Interviewer: The target is a helix-turn-helix domain-containing protein from Lactococcus lactis, and the binder is an antibody Fv. Residues are numbered straight along each chain as shown.

Target: MEYQPNDFLTTDEIAKYYGISKPTVYNRKNDMRLISRFQPAIKFGGRRIRFKELEEFFAYFGTPECRNELNRIKALNRSKK

Starting design, heavy chain and light chain: VH: QVQLVQSGAEVKKPGSSVKVSCKASGYTFTSYGMHWVRQAPGQGLEWMGWINPLFGRTQYNEKFKGRVTITADKSTSTAYMELSSLRSEDTAVYYCARGKRHFDYWGQGTTVTVSS VL: DIQMTQSPSSLSASVGDRVTITCKASQNIKNGLAWYQQKPGKAPKSLISSATRLQSGVPSRFSGSGSGTDFTLTISSLQPEDFATYFCQQNKDDQFTFGQGTKVEIK

Predicted structure:
């Protein structure tokens, strides 16, 4: 099943499309929320994600740059009171 | 261009195992899944399983669950399929194929012959 | 489990003929269907995804139609290079089931 750029996918649809578990989808969703250009694609209380940004995020997630960005953000969040 | 190059033909005895490799080039290896499909002589295509190399997650055809193991090595852009407890009915051409829900590029195939 | 049944299992046709191959799913798969072409001794080649989406580099004489349970691959004017075996595949669930194939032969 293929999706269009403006389609909004549920957790079940994402898990099936990428061949990953629902917990993995939840973890990637949390990572997307941390990155300002991806956060707006998460809609309806987190129940839906726009396909265009989902594809862009997974392509980015496989890069060292994404790992470094997430590590910096998570470290900053831990250092707050 | 996208290429999937598989390891060479194998002749195996019943009860043994075979491990076929599929080396990918011309694209970002972790951006696509890798599927394995086999075709017995004169027969149709049979899906065996796939791996998402970004996460190392696999899904298998229930028919082969317990006998098939699919792995990927991101450092060499290579996927592997291992089939254990071989029988004569496992004689087939084994293909790797790139994709998520749809298989857009295929390897050249690896002939595995299981004979006593 | 989703089963895929192709019809016919083989057919004979002449260059220029309109060829129609059908694929039936045992349950509703929406548009989760792909078509592949395989020539003897070669790996399959992708023709159509999402039931109707023609793949890059595939001639426009190929078309796909249908949704739900009944799907059709049509070759509007058969060419010499189209003599091959054609497979449908469902990708609605996690099992990626193929049809048994349809061999198109020259007559």
């Amino acid at each position: 099943m293929e999706y269009q750029p403006n389609d909004f996918l549920t957790t079940d649809e994402i898990a099936k499309y990428y061949g990953i578990s629902k917990p993995t989808v939840y973890n990637r969703k949390n990572d997307m929320r941390l990155i300002s250009r991806f956060q707006p694609a998460i809609k309806f209380g987190g129940r839906r994600i726009r396909f265009k940004e989902l594809e862009e995020f997974f392509a980015y997630f496989g890069t060292p740059e994404c790992r470094n960005e997430l590590n910096r953000i998570k470290a900053l969040n831990r250092s707050k009171k | 261009q996208v290429q999937l190059v598989q390891s060479g033909a194998e002749v195996k005895k019943p009860g043994s195992s075979v491990k076929v490799s599929c080396k990918a080039s011309g694209y970002t290896f972790t951006s696509y899944g890798m599927h394995w499909v086999r075709q017995a002589p004169g027969q149709g295509l049979e899906w065996m399983g796939w791996i998402n190399p970004l996460f190392g997650r696999t899904q298998y055809n229930e028919k082969f669950k317990g006998r098939v193991t699919i792995t990927a090595d991101k450092s060499t852009s290579t996927a592997y399929m291992e089939l254990s407890s071989l029988r004569s009915e496992d004689t087939a051409v084994y293909y790797c194929a790139r994709g998520k829900r749809h298989f857009d590029y295929w390897g050249q195939g690896t002939t595995v012959t299981v004979s006593s | 489990d989703i089963q895929m049944t192709q019809s016919p299992s083989s057919l004979s046709a002449s260059v220029g003929d309109r060829v129609t191959i059908t694929c039936k799913a045992s349950q509703n798969i929406k548009n989760g269907l792909a078509w592949y072409q395989q020539k003897p001794g070669k790996a399959p080649k992708s023709l159509i995804s999402s039931a109707t989406r023609l793949q890059s580099g595939v001639p426009s004489r190929f078309s796909g139609s249908g949704s739900g349970t009944d799907f059709t691959l049509t070759i509007s004017s058969l060419q010499p290079e189209d003599f091959a075996t054609y497979f449908c595949q469902q990708n609605k669930d996690d099992q990626f089931t193929f049809g048994q194939g349809t061999k198109v032969e020259i007559k």

Every structure and binding effect discussed here comes from computation; none was measured in a laboratory. Take heavy-chain Asn52Tyr first, in CDR-H2. How does it fare?

Designer: It is expected to hurt binding badly, so the starting design remains the working design. Asn52's side chain hydrogen-bonds to the backbone of the target's Tyr18. With tyrosine the model settles on no reliable placement, so its new contacts can't be read. The much larger ring probably doesn't fit where the small amide sat.

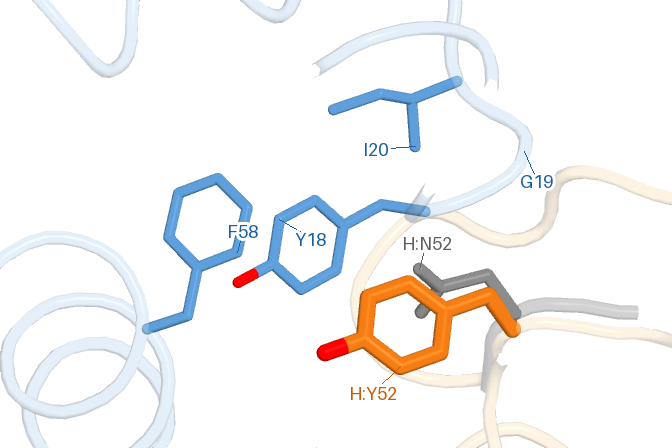
Heavy-chain Asn52Tyr, with the old side chain in gray, the new one in orange and the target's Tyr18, Gly19, Ile20 and Phe58 in blue. In every panel, a dashed line is a polar contact in that particular model; the text counts only contacts that most of the models share.

Interviewer: Two positions along the same loop, what does heavy-chain Leu54Asp do?

Designer: Binding is much less likely, by the model, and the substitution is dropped. Leu54 rests against the target's Phe61, a greasy contact. Aspartate leaves the complex without a trustworthy pose. A likely reason is that a charged side chain is a poor partner for an aromatic, water-avoiding surface.

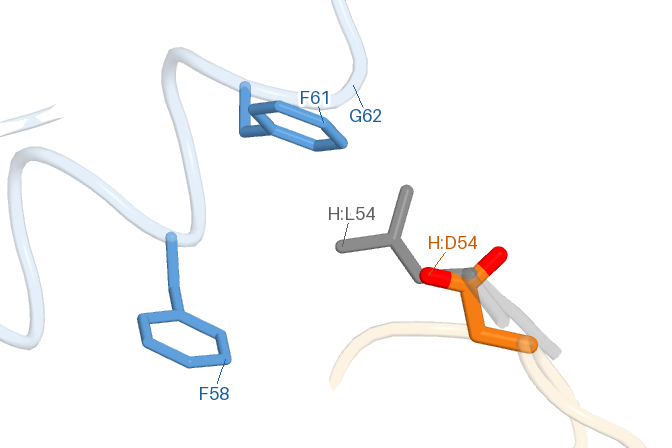
Heavy-chain Leu54Asp beside the target's Phe58, Phe61 and Gly62.

Interviewer: On the light chain, Gly32Ile in CDR-L1?

Designer: The model expects a large loss here too, and the working design is unchanged. Gly32 has no steady contact with the target, so no lost contact explains the result, and the isoleucine version has no dependable pose. Perhaps a stiff side chain, branched right beside the backbone, disturbs the loop.

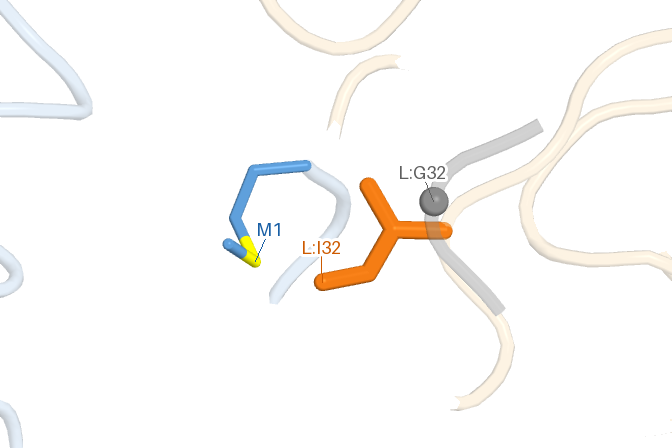
Light-chain Gly32Ile, with the target's Met1.

Interviewer: And heavy-chain Arg101Leu, in CDR-H3?

Designer: This design is less likely to bind, by the model, so Arg101 stays. The arginine lies against the target's Met1, Lys16 and Tyr17, and its side chain hydrogen-bonds to the backbone of Lys16. Leucine touches Glu2 and Tyr17 instead. Light-chain Asn91 and Asp93 gain backbone hydrogen bonds to Lys16, while light-chain Lys30 loses its contact with Met1. Leucine's side chain cannot hydrogen-bond, which may be why the new contacts don't make up the difference.

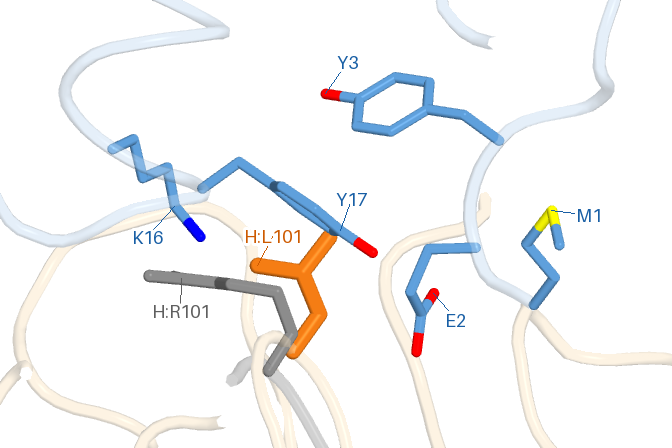
Heavy-chain Arg101Leu among the target's Met1, Glu2, Tyr3, Lys16 and Tyr17.

Interviewer: Back at heavy-chain position 52, what about Asn52Met?

Designer: It is expected to hurt, though less severely than tyrosine did, and asparagine is kept. Methionine gives up the hydrogen bond to the backbone of the target's Tyr18 and only grazes that residue. Its side chain is flexible but not polar enough to replace the amide, which probably accounts for the loss.

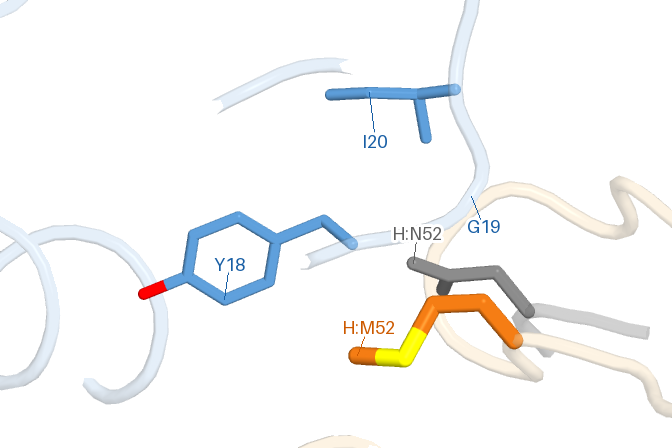
Heavy-chain Asn52Met near the target's Tyr18, Gly19 and Ile20.

Interviewer: Light-chain Gly32 comes up again, this time as Gly32Lys. Does that change anything?

Designer: Hardly: predicted binding is about level, and the working design is not replaced. Lys32 forms a salt bridge with the target's Glu2, and heavy-chain Arg101 now touches Glu2 as well. Against that, Arg101 and light-chain Lys30 both let go of Met1, and heavy-chain Phe55 loses Thr24. The gains and losses may roughly cancel. Since lysine is tolerated where isoleucine was not, size alone isn't the problem at this position.

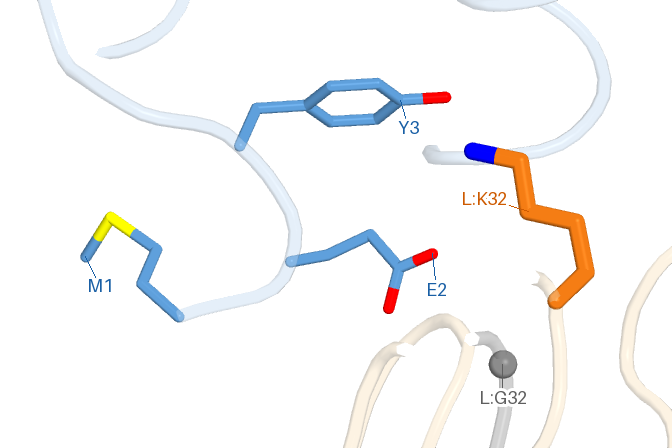
Light-chain Gly32Lys with the target's Met1, Glu2 and Tyr3.

Interviewer: Next door in CDR-L1, how does light-chain Asn31Phe do?

Designer: No real change is expected, so it isn't carried forward. Both asparagine and phenylalanine make only slight contact with the target's Met1. Elsewhere, light-chain Lys30 loses its contact with Met1 and light-chain Ser50 its hydrogen bond to Glu2. A large aromatic ring probably brings little when it has so little surface to cover.

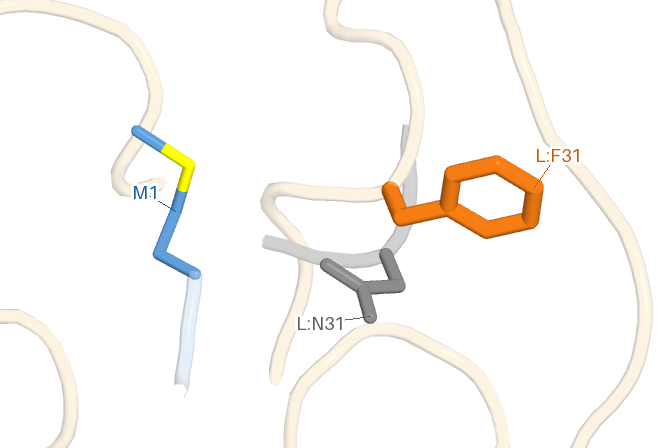
Light-chain Asn31Phe and the target's Met1.

Interviewer: Heavy-chain Phe55Trp, in CDR-H2, exchanges one aromatic for a larger one. What happens?

Designer: The design becomes far less likely to bind, by the model, and Phe55 is retained. That phenylalanine nestles among five target residues: Ile20, Thr24, Arg28, Phe58 and Phe61. With tryptophan, no placement can be relied on. The site is probably too snug for the bigger ring system, even though its aromatic character is similar.

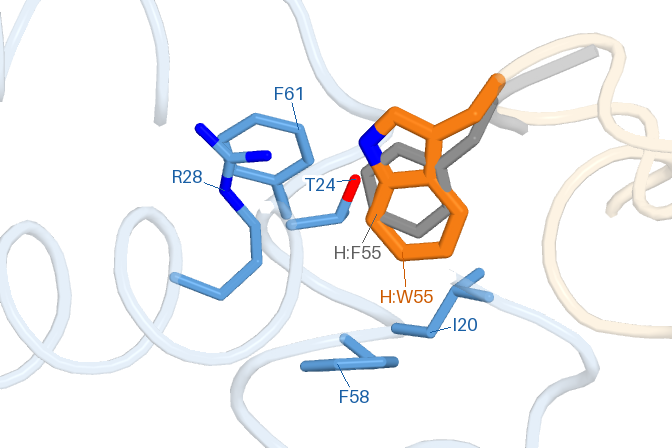
Heavy-chain Phe55Trp surrounded by the target's Ile20, Thr24, Arg28, Phe58 and Phe61.

Interviewer: Light-chain Asn91Asp, in CDR-L3, is nearly the same size but adds a negative charge. Which way does it go?

Designer: It is expected to help, and it becomes part of the working design. Asp91 keeps the side-chain hydrogen bond to the backbone of the target's Met1. Around it, Ser50 turns from Glu2's side chain to its backbone, while light-chain Ser49 and Arg53 lose their polar contacts with Glu2. The contact list alone doesn't explain a gain; the added charge may strengthen the bond at Met1, but that is only an inference.

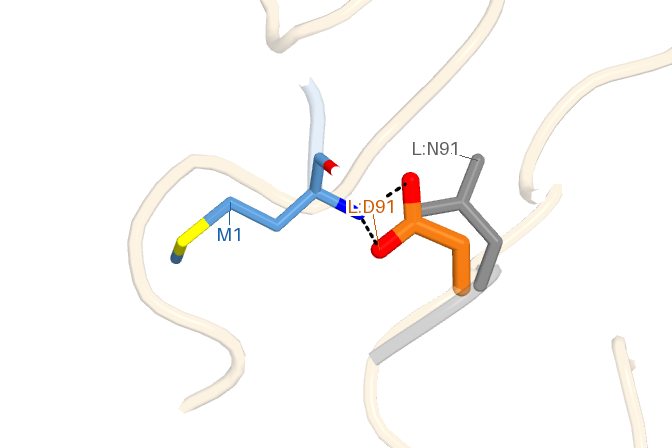
Light-chain Asn91Asp at the target's Met1.

Interviewer: With Asp91 in place, what does light-chain Ser50Met do in CDR-L2?

Designer: A severe loss is predicted, and serine remains. Ser50's side chain hydrogen-bonds to the backbone of the target's Glu2. The methionine version yields no pose worth interpreting. A long, greasy side chain is probably a poor substitute for a small polar one here.

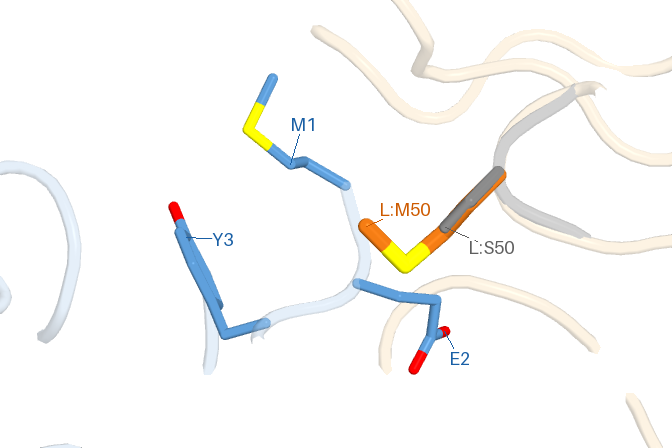
Light-chain Ser50Met, with the variant laid onto the earlier design's pose, near the target's Met1, Glu2 and Tyr3.

Interviewer: Heavy-chain Gln59Tyr, towards the end of CDR-H2?

Designer: Predicted binding is about the same, so the working design carries on without it. Gln59 scarcely meets the target's Gly19, whereas Tyr59 lies against Gly19 and hydrogen-bonds to the backbone of Ile20. Light-chain Ser49 and Arg53 also regain their polar contacts with Glu2. That looks like an improvement on paper, and the contacts don't show why the model sees none.

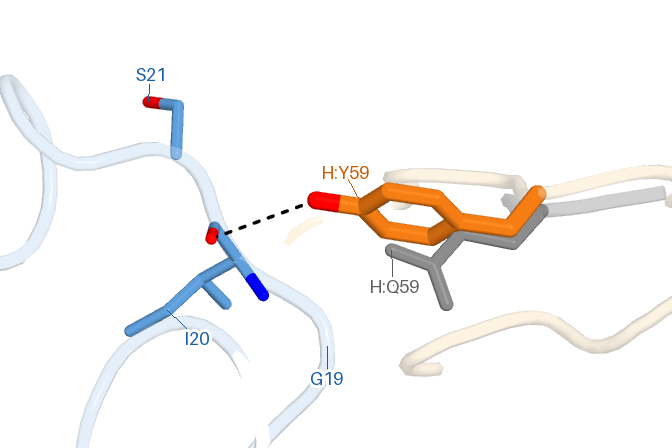
Heavy-chain Gln59Tyr by the target's Gly19, Ile20 and Ser21.

Interviewer: In CDR-H3, how does heavy-chain Lys100His turn out?

Designer: Binding is more likely, by the model, and His100 joins Asp91 in the working design. Lys100 touches the target's Tyr17 and Tyr18 and forms a salt bridge with Glu55. Histidine gives up the salt bridge, stays against both tyrosines and adds a hydrogen bond to the backbone of Tyr17. Its flat aromatic ring may simply suit the two tyrosines better. The neighboring Arg101 now sits close to Lys16, a like charge, but the prediction improves regardless.

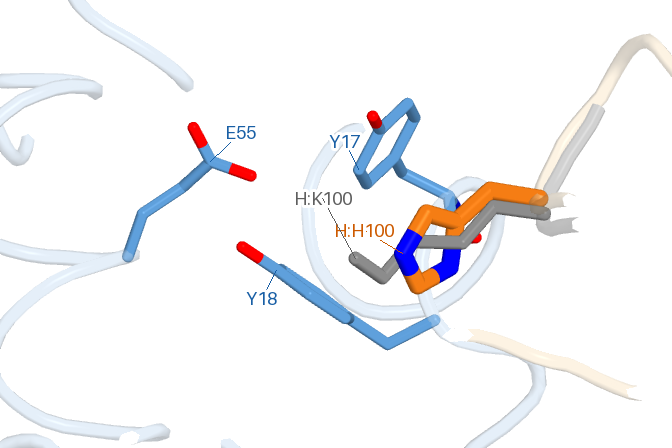
Heavy-chain Lys100His facing the target's Tyr17, Tyr18 and Glu55.

Interviewer: What of heavy-chain Gly56Leu, in CDR-H2?

Designer: It makes no clear difference in the predictions, and glycine stays. Neither residue has a steady contact with the target. A greasy side chain with nothing to rest on probably has little to offer.

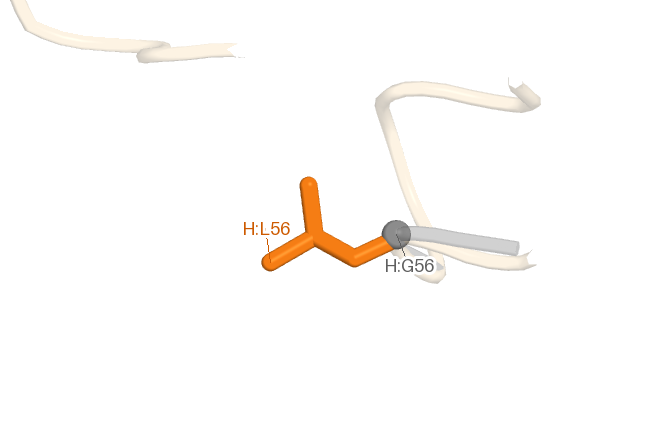
Heavy-chain Gly56Leu, where no target residue is close enough to be drawn.

Interviewer: One residue along, heavy-chain Arg57Lys?

Designer: The model rates it level with the working design, which keeps arginine. Both side chains lie against the target's Ile20, and both are long and positively charged. So similar a replacement plausibly changes little.

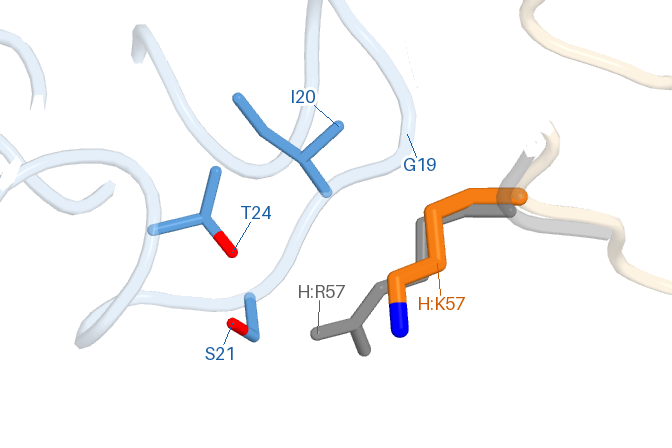
Heavy-chain Arg57Lys near the target's Gly19, Ile20, Ser21 and Thr24.

Interviewer: And if the charge at that position is reversed, with heavy-chain Arg57Glu?

Designer: That is expected to help, and Glu57 is carried forward. It keeps the contact with the target's Ile20 and adds side-chain hydrogen bonds to the backbone of Ser21 and to Thr24. Light-chain Arg53 also comes to rest against Glu2. An acidic side chain seems to suit this polar edge better than either arginine or lysine, neither of which shows those hydrogen bonds.

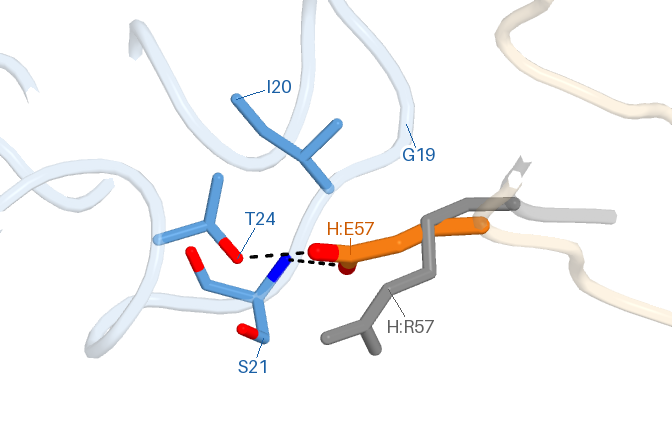
Heavy-chain Arg57Glu with the target's Gly19, Ile20, Ser21 and Thr24.

Interviewer: Then heavy-chain Ser31Thr, in CDR-H1?

Designer: Predicted binding barely moves, and serine is kept. Ser31 has no steady target contact; Thr31 only brushes Ala59. Meanwhile heavy-chain His102 loses its contact with the target's Glu2. One extra methyl group at the margin probably has little to work with.

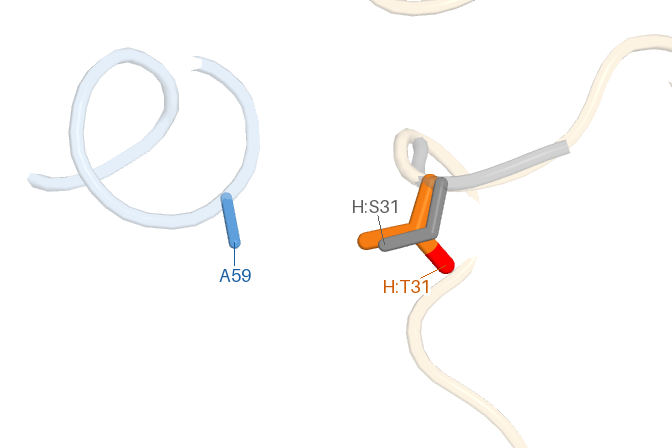
Heavy-chain Ser31Thr beside the target's Ala59.

Interviewer: Which design comes out best overall, then?

Designer: The one carrying light-chain Asn91Asp and heavy-chain Lys100His/Arg57Glu. It is predicted to bind far better than the starting design, with a confident modelled interface.

Best design, heavy chain and light chain: VH: QVQLVQSGAEVKKPGSSVKVSCKASGYTFTSYGMHWVRQAPGQGLEWMGWINPLFGETQYNEKFKGRVTITADKSTSTAYMELSSLRSEDTAVYYCARGHRHFDYWGQGTTVTVSS VL: DIQMTQSPSSLSASVGDRVTITCKASQNIKNGLAWYQQKPGKAPKSLISSATRLQSGVPSRFSGSGSGTDFTLTISSLQPEDFATYFCQQDKDDQFTFGQGTKVEIK

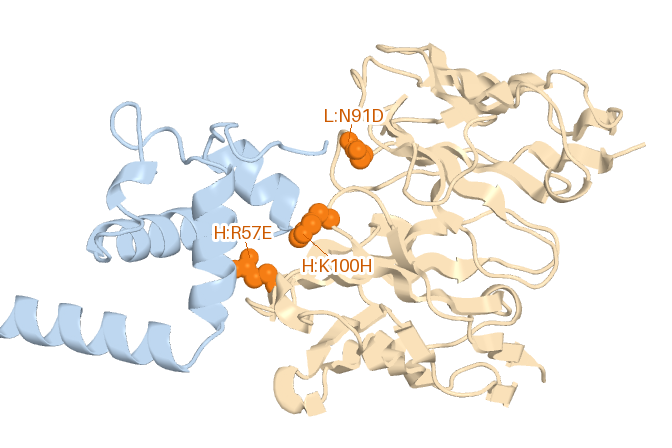
The whole final complex, with the target in pale blue, the binder in pale orange and the side chains that differ from the start as orange spheres.

Interviewer: What does this target want from a binder?

Designer: The predictions favor a heavy-chain CDR-H2 that is greasy at its tip and polar on either side. Phe55 fills the site formed by Ile20, Thr24, Arg28, Phe58 and Phe61, and tryptophan is not tolerated there. Leu54 should stay greasy against Phe58 and Phe61; avoid an acid. Position 52 wants asparagine's small amide for the backbone of Tyr18, not methionine or tyrosine. Position 57 favors glutamate, reaching Ser21 and Thr24.

In CDR-H3, histidine at 100 suits Tyr17 and Tyr18, and Arg101 is worth keeping over leucine for its bond to the backbone of Lys16.

On the light chain, the predictions favor aspartate at 91, near Met1, though the reason is less certain. Keep position 50 small and polar near Glu2, and avoid isoleucine at 32, where lysine is tolerated but brings no clear gain. At heavy-chain 31, 56 and 59 and light-chain 31, the substitutions tried make little predicted difference, so extra bulk or even extra contacts there are no promise of tighter binding.